Fitting an antibody to a helix and its neighbouring loops on an OmpA family protein

A protein surface that mixes charges with small nonpolar patches poses an awkward chemical problem. Burying a charged group costs it its water, so a binder has to offer polar partners in return while still fitting closely around the hydrocarbon in between. The site here, a short helix and nearby loops on an OmpA family protein from Myxococcales, presented acids, bases, prolines and exposed backbone side by side.

The target sequence was: MRTLLLPLAAILVLAATPSCKSKTGESETTAPPNADTAPPVTQDADEGKDPNKANVTIDPRIIELCGIDEPHFSFNSSSLSPQAKKTLDALATCFKTGKAVGKNMRLVGHTDPRGDEEYNLGLGQKRADSVGGYLKKRGLGSDRVETSSRGKMDATGSDDASWAQDRKVEILLAD

The starting antibody Fv, with its heavy and light variable domains, was: VH: QVQLVQSGAEVKKPGSSVKVSCKASGYNFTKRLIHWVRQAPGQGLEWMGWIYPKNGQTQYNEKFKGRVTITADKSTSTAYMELSSLRSEDTAVYYCARLVQDSEYWGQGTTVTVSS VL: DIQMTQSPSSLSASVGDRVTITCKASQNINNYLAWYQQKPGKAPKSLISSATSLQSGVPSRFSGSGSGTDFTLTISSLQPEDFATYFCQQDYSSPPTFGQGTKVEIK

Computed backbone of the complex, before any changes:
């Protein structure tokens, strides 16, 4: 009678979460220069490693409705850049008195895949609430802005650059 | 000057496919939606869908979902609409359009005739 | 889908006449209504957005009114270049939908 139950305790060391600081100056410029279509691409190489920085993306329908550009900017839970504030101010104005009056906004927070699911749901919610709080401070009523989190559910990243893309707040047109 | 220039007229047989092109110039192609709208002879306009060229995101009218595919080539600043399994009722003028508030531009239209 | 119903389907008018075209939505669309003008063989041209906002370069004889479900396009003094087909369009919910048009003809 074989009595050897070796539990292969795969002690999965969940030590993949510390941001390794590495000095990689990686800049993604893949298209030939074109004065009419060339986006400016300026991104700090360390931005991909800071789990507190998140991008903001805007629903293309909002971009069209409000006539704004979707600038590349990142968001830190402790501060908004002047560029981020300009974009969010334009959105608030558009939804308050512009073409989007009568429509509602959904803000959905996302994280990269590192860490447990409950922690990442909370982090995503905090990110969405920070953007939502700014919009409310600009006078967009709380009934006009719904915040939620998907945590790491949609995360697909496997390196610093793809993790940076996972970390975002989506600004969506509510249906 | 924003311009949307479409491919030429096409005559197609039932059951085939058509692919209409829309070349954009005078603005950053990746920053704005391109809509596709058609108009059957003597009838109103019918929205088919849009594409956001920056990331390829699309939305389709459910009437055409399964038969319409909208794509974009950022390197040529060109959007495409492909309609498959063509029927005689698909005979129409097909337009691409950039419908930004107070800044609307339409292509010249592409006549697609479906006949045997 | 939101149905857009225009009235009348056609009308005849003389230069200088006041022309009124109505558009009814099958449900509340707030002010998400646009008016387009189309001449034969041409792409549509936007006249009015958000029910009442006149587009740049559109003559002031054009005006829009209404909200909710009932909307009106008015041409205060019809000009020879205004003989065209007019469409209303909602962009409140997907898919955006158009009225069948109102043809304005010379009397």

Nothing here was measured, and every structure and outcome is a computed prediction. Residues are numbered sequentially along each chain. Each mutant was made from, and compared with, the best design up to that point, called the parent sequence.

In the starting model, the heavy chain covered the target's helix around Pro60, Arg61 and Glu64 and formed salt bridges to its Asp69 and Glu70. The light chain met the target's loop from Lys99 to Lys103.

Mutant 1. With heavy leucine 33 to alanine engineered in, the target was predicted to find the antibody a far looser partner. Leu33, in CDR-H1, had rested against the target's Pro60 and Glu64, and the alanine version could not be placed with confidence. A lone methyl group probably fell short of the helix, leaving a gap where leucine had buried nonpolar surface. The parent sequence stayed.

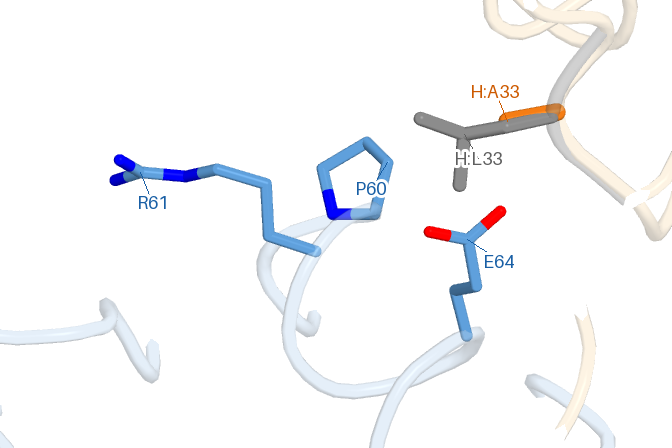
Heavy leucine 33 to alanine, laid onto the earlier pose near the target's Pro60, Arg61 and Glu64, with the old side chain gray, the new one orange and target residues blue. Throughout, dashed lines are the polar contacts of just the one model drawn; the text follows the consensus of the predictions, so the two can differ.

Mutant 2. Once light serine 50 to aspartate was made, the modelled interaction was severely undermined. Ser50, in CDR-L2, had hydrogen-bonded to the target's Lys99. An acid beside a lysine looks attractive on paper, yet no reliable pose emerged. Perhaps the carboxylate cost more to strip of water than it could recover in that geometry. Serine was retained.

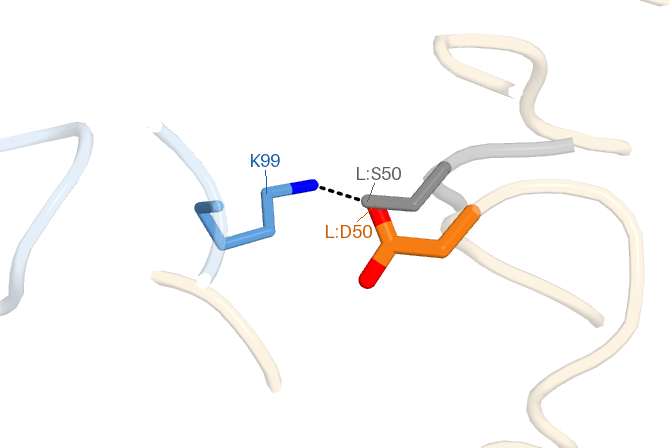
Light serine 50 to aspartate, shown with the target's Lys99.

Mutant 3. If I had to sum up heavy arginine 32 to histidine plus heavy tyrosine 52 to phenylalanine, the prediction would be "much worse". Arg32 had made a salt bridge to the target's Asp69 and a hydrogen bond to its Ile68 backbone. Tyr52, in CDR-H2, had lain against the target's Pro60 and hydrogen-bonded to its Glu70. Histidine is shorter and mostly uncharged, and phenylalanine lacks the hydroxyl, so both edits plausibly removed polar contacts. With the pose uncertain, neither could be blamed alone, and both were dropped.

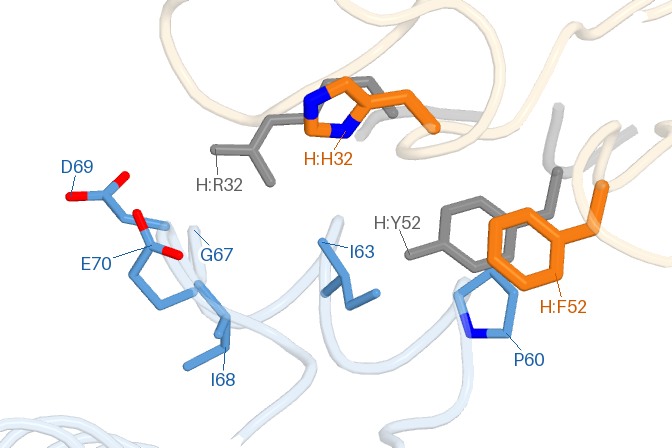
Heavy tyrosine 52 to phenylalanine and arginine 32 to histidine, with the target's Pro60, Ile63 and Gly67 through Glu70.

Mutant 4. Putting heavy lysine 31 to histidine into the antibody made it a far looser predicted partner. Lys31, in CDR-H1, had only grazed the target's Ile63 and Asp69, but the mutant had no dependable placement. Losing a positive charge near an acid may have mattered, though such faint contacts did not explain so large a drop. Lysine stayed.

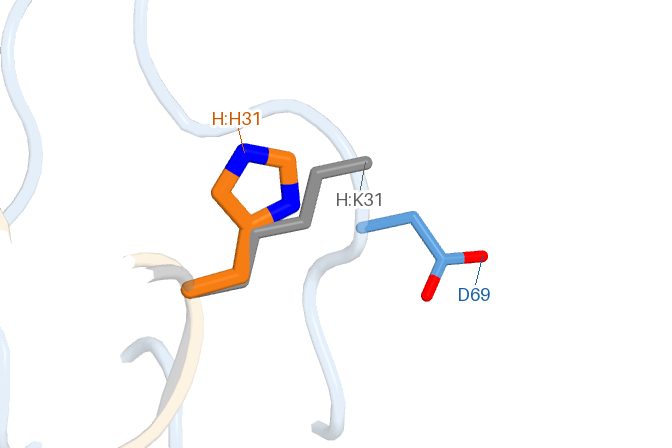
Heavy lysine 31 to histidine beside the target's Asp69.

Mutant 5. Once heavy arginine 32 to methionine and heavy leucine 99 to lysine were made, the predicted interaction was strengthened. Met32 gave up arginine's bonds to the target's Ile68 and Asp69 and found no lasting contact. In CDR-H3, however, heavy Lys99 settled against the target's Glu64, which leucine had only brushed. Nearby, heavy Gln101 gained hydrogen bonds to the backbone of the target's Leu65 and Cys66, and another from its own backbone to the target's Lys99. A long, positive side chain plausibly suited the glutamate, although no salt bridge appeared and neither edit was tested alone. Evidently the Arg32 salt bridge was dispensable in this combination, which became the parent sequence.

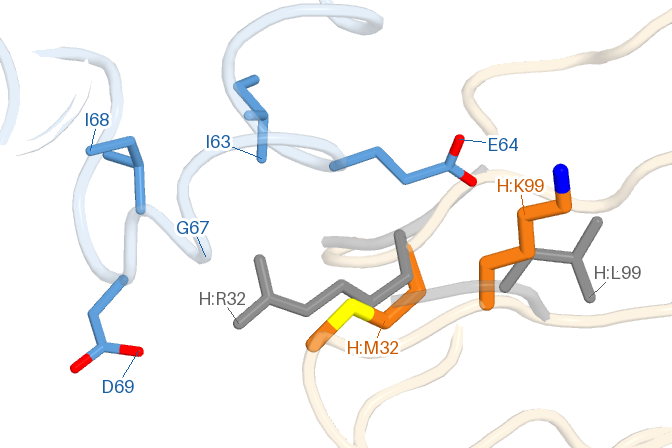
Heavy arginine 32 to methionine and leucine 99 to lysine, with the target's Ile63, Glu64, Gly67, Ile68 and Asp69.

Mutant 6. Summed up briefly, heavy glutamine 57 to valine with heavy glutamine 101 to valine was predicted to be far worse. Gln57, in CDR-H2, had leaned on the target's Pro60, while Gln101 had covered its Gly67 and bonded to the backbone at the end of the helix. No trustworthy pose was found. Valine is short and has no amide, so it may have failed on reach at either position, or on hydrogen bonding at 101. Both glutamines were kept.

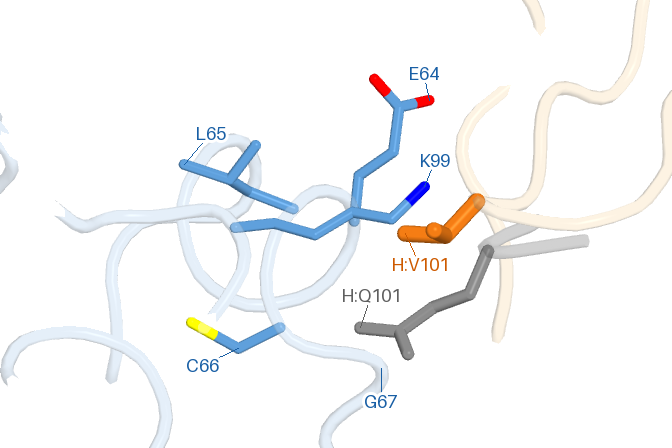
Heavy glutamine 101 to valine, laid onto the earlier pose by the target's Glu64 through Gly67 and Lys99.

Mutant 7. With light asparagine 30 to leucine built in, the target was expected to find a tighter partner. Asn30, in CDR-L1, had scarcely reached the target's Gly102, whereas leucine packed against it. Light Tyr32 also moved onto Gly102, bonding to its backbone in place of those of the target's Ala100 and Val101. Glycine leaves the main chain exposed, and leucine probably made a good nonpolar cover for it. The edit joined the parent sequence.

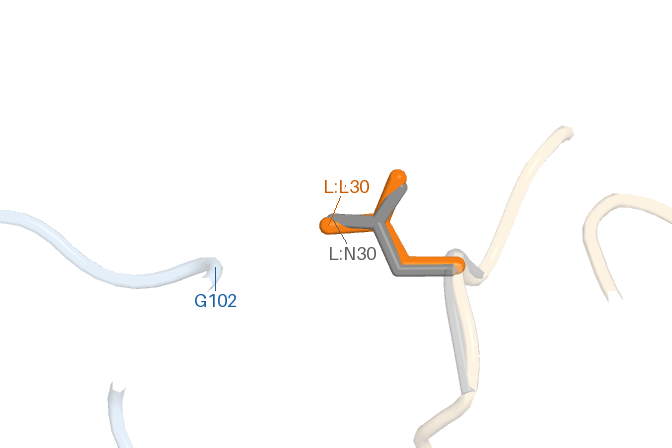
Light asparagine 30 to leucine at the target's Gly102, with the old binder laid onto the new pose.

Mutant 8. After light tyrosine 92 to asparagine, the computed interaction remained about as it was in the parent sequence. Both residues at this CDR-L3 position hydrogen-bonded to the target's Lys103 through their own backbone. Such a bond needs no particular side chain, which suggested that the tyrosine ring had been adding little. With nothing gained, tyrosine stayed.

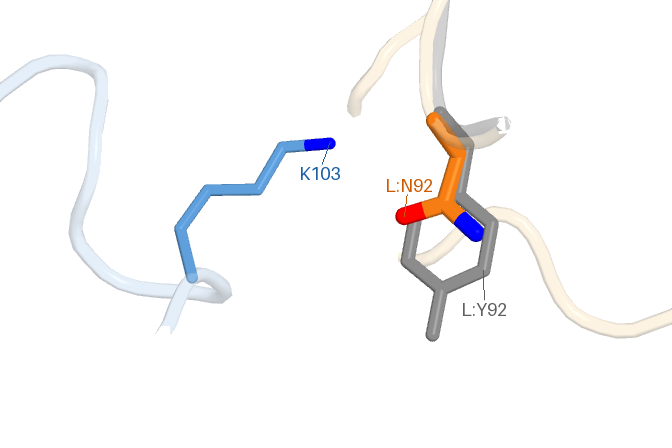
Light tyrosine 92 to asparagine next to the target's Lys103.

Mutant 9. My short verdict on heavy glutamine 59 to asparagine, going by the prediction, was "far worse". Gln59, in CDR-H2, had made only glancing contact with the target's Arg61. The edit kept the amide and removed a single methylene, yet the complex could no longer be modelled confidently. The contacts offered no good explanation, and glutamine was retained.

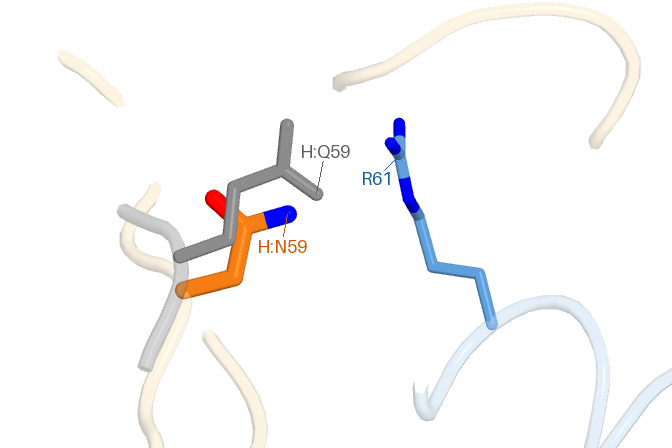
Heavy glutamine 59 to asparagine near the target's Arg61.

Mutant 10. Engineering in heavy glutamine 101 to methionine gave the target a much looser predicted partner. Methionine preserved the backbone hydrogen bond to the target's Lys99 but lost glutamine's packing against Gly67. The two side chains are similar in length, so reach alone seemed insufficient. The amide probably suited this stretch of exposed backbone better, although its hydrogen bonds came and went between models. The parent sequence was unchanged.

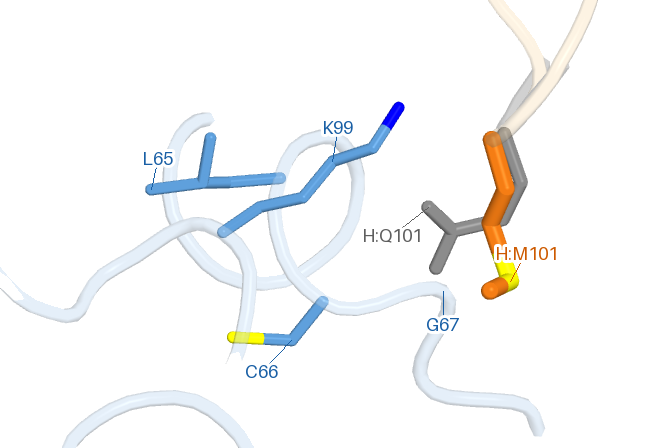
Heavy glutamine 101 to methionine among the target's Leu65, Cys66, Gly67 and Lys99.

Mutant 11. Once light tyrosine 92 to tryptophan was made, the modelled interaction grew stronger. Tryptophan kept the backbone bond to the target's Lys103 and added packing against both Gly102 and Lys103. Light Tyr32 left Gly102 and bonded again to the target's Val101 backbone. The larger indole ring apparently reached surface that neither tyrosine nor asparagine had covered, and a flat ring is well suited to lying along glycine and the hydrocarbon part of lysine. This edit was carried forward.

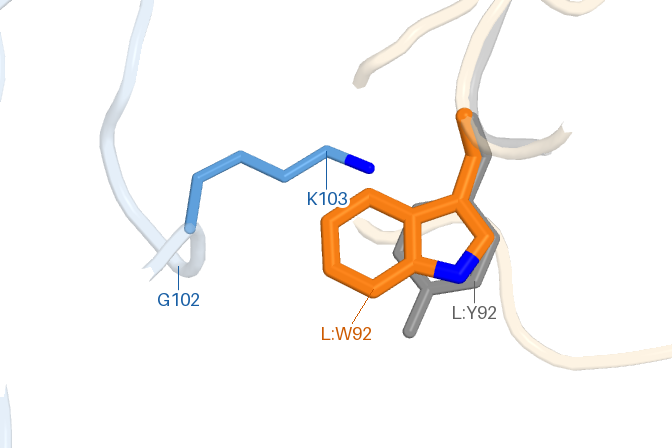
Light tyrosine 92 to tryptophan at the target's Gly102 and Lys103, with the old binder laid onto the new pose.

Mutant 12. If I had to sum up heavy tyrosine 52 to leucine together with light leucine 30 to asparagine, it would be "much worse", as computed. Tyr52 had been nestled against the target's Pro60 and Ile63, and Leu30 against its Gly102. The mutant yielded no convincing pose. Restoring asparagine undid the gain of mutant 7, and leucine may have fitted the proline less well than an aromatic ring, but their shares could not be separated. Neither edit was kept.

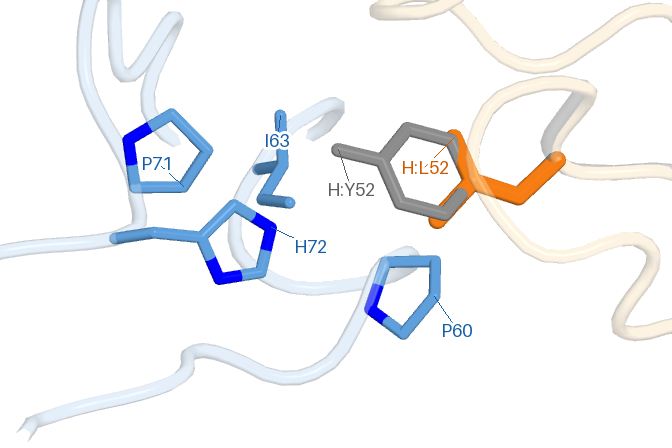
Heavy tyrosine 52 to leucine, laid onto the earlier pose near the target's Pro60, Ile63, Pro71 and His72.

Mutant 13. With heavy glutamine 101 to isoleucine and light glutamine 27 to tyrosine introduced, the target was predicted to find a looser partner. Isoleucine packed against the target's Cys66, Gly67 and Lys99 and kept the backbone bond to Lys99, but lost glutamine's hydrogen bond to the Leu65 backbone. Light Ser49 gained a bond to the target's Lys99, while light position 27, in CDR-L1, had no consistent contact before or after. Extra packing seemingly did not repay the missing amide, in keeping with valine and methionine, though a role for Tyr27 could not be excluded. The parent sequence stood.

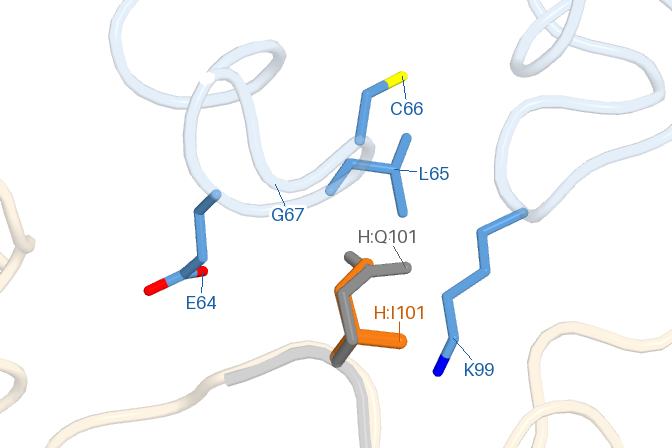
Heavy glutamine 101 to isoleucine, with the target's Glu64 through Gly67 and Lys99.

Mutant 14. Once heavy asparagine 28 to threonine and light tryptophan 92 to phenylalanine were made, the predicted interaction was badly weakened. Heavy position 28, in CDR-H1, made no stable contact with either side chain. Phe92 held the backbone bond to the target's Lys103 but lost the packing on Gly102 and Lys103. The pose shifted, and light Ser49 picked up a bond to the target's Lys99. The smaller ring was the likelier cause, although the edits were not separated, and both were discarded.

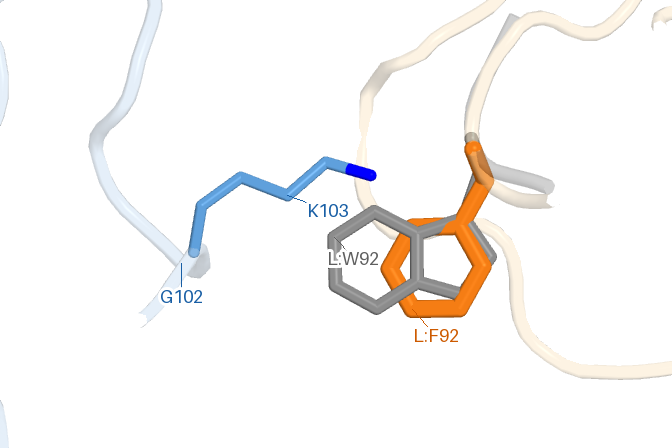
Light tryptophan 92 to phenylalanine beside the target's Gly102 and Lys103.

The best design overall was mutant 11, which had a confidently modelled interface and was predicted to be far better than the start. It carried heavy arginine 32 to methionine, heavy leucine 99 to lysine, light asparagine 30 to leucine and light tyrosine 92 to tryptophan.

Its sequence was: VH: QVQLVQSGAEVKKPGSSVKVSCKASGYNFTKMLIHWVRQAPGQGLEWMGWIYPKNGQTQYNEKFKGRVTITADKSTSTAYMELSSLRSEDTAVYYCARKVQDSEYWGQGTTVTVSS VL: DIQMTQSPSSLSASVGDRVTITCKASQNILNYLAWYQQKPGKAPKSLISSATSLQSGVPSRFSGSGSGTDFTLTISSLQPEDFATYFCQQDWSSPPTFGQGTKVEIK

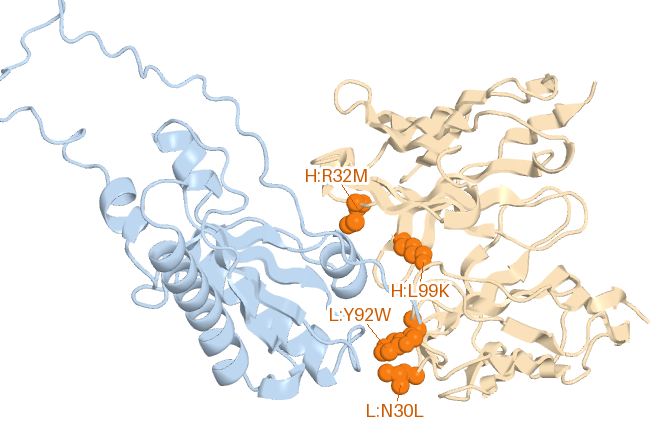
The final complex, with the target pale blue, the binder pale orange and the side chains that differ from the start as orange spheres.

For this target, the predictions favored close cover of the helix. Heavy Leu33, Trp50, Tyr52 and Gln57 surrounded the target's Pro60, with the aromatic rings extending to Arg61 and Ile63. The target's Glu64 took a hydrogen bond from heavy His35 and packing from heavy Leu33 and Lys99. At the end of the helix, the preferred side chain was the long, polar heavy Gln101.

On the target's Lys99 to Lys103 loop, the predictions favored leucine at light 30 and tryptophan at light 92 over the exposed Gly102, with light Tyr32 bonding to the loop's backbone. They disfavored shrinking heavy Leu33, making heavy 101 nonpolar and putting aspartate at light 50, and, less cleanly, replacing heavy Tyr52 or reducing the ring at light 92. Heavy Lys31 and Gln59 also appeared best left as they were, however little of the target they touched.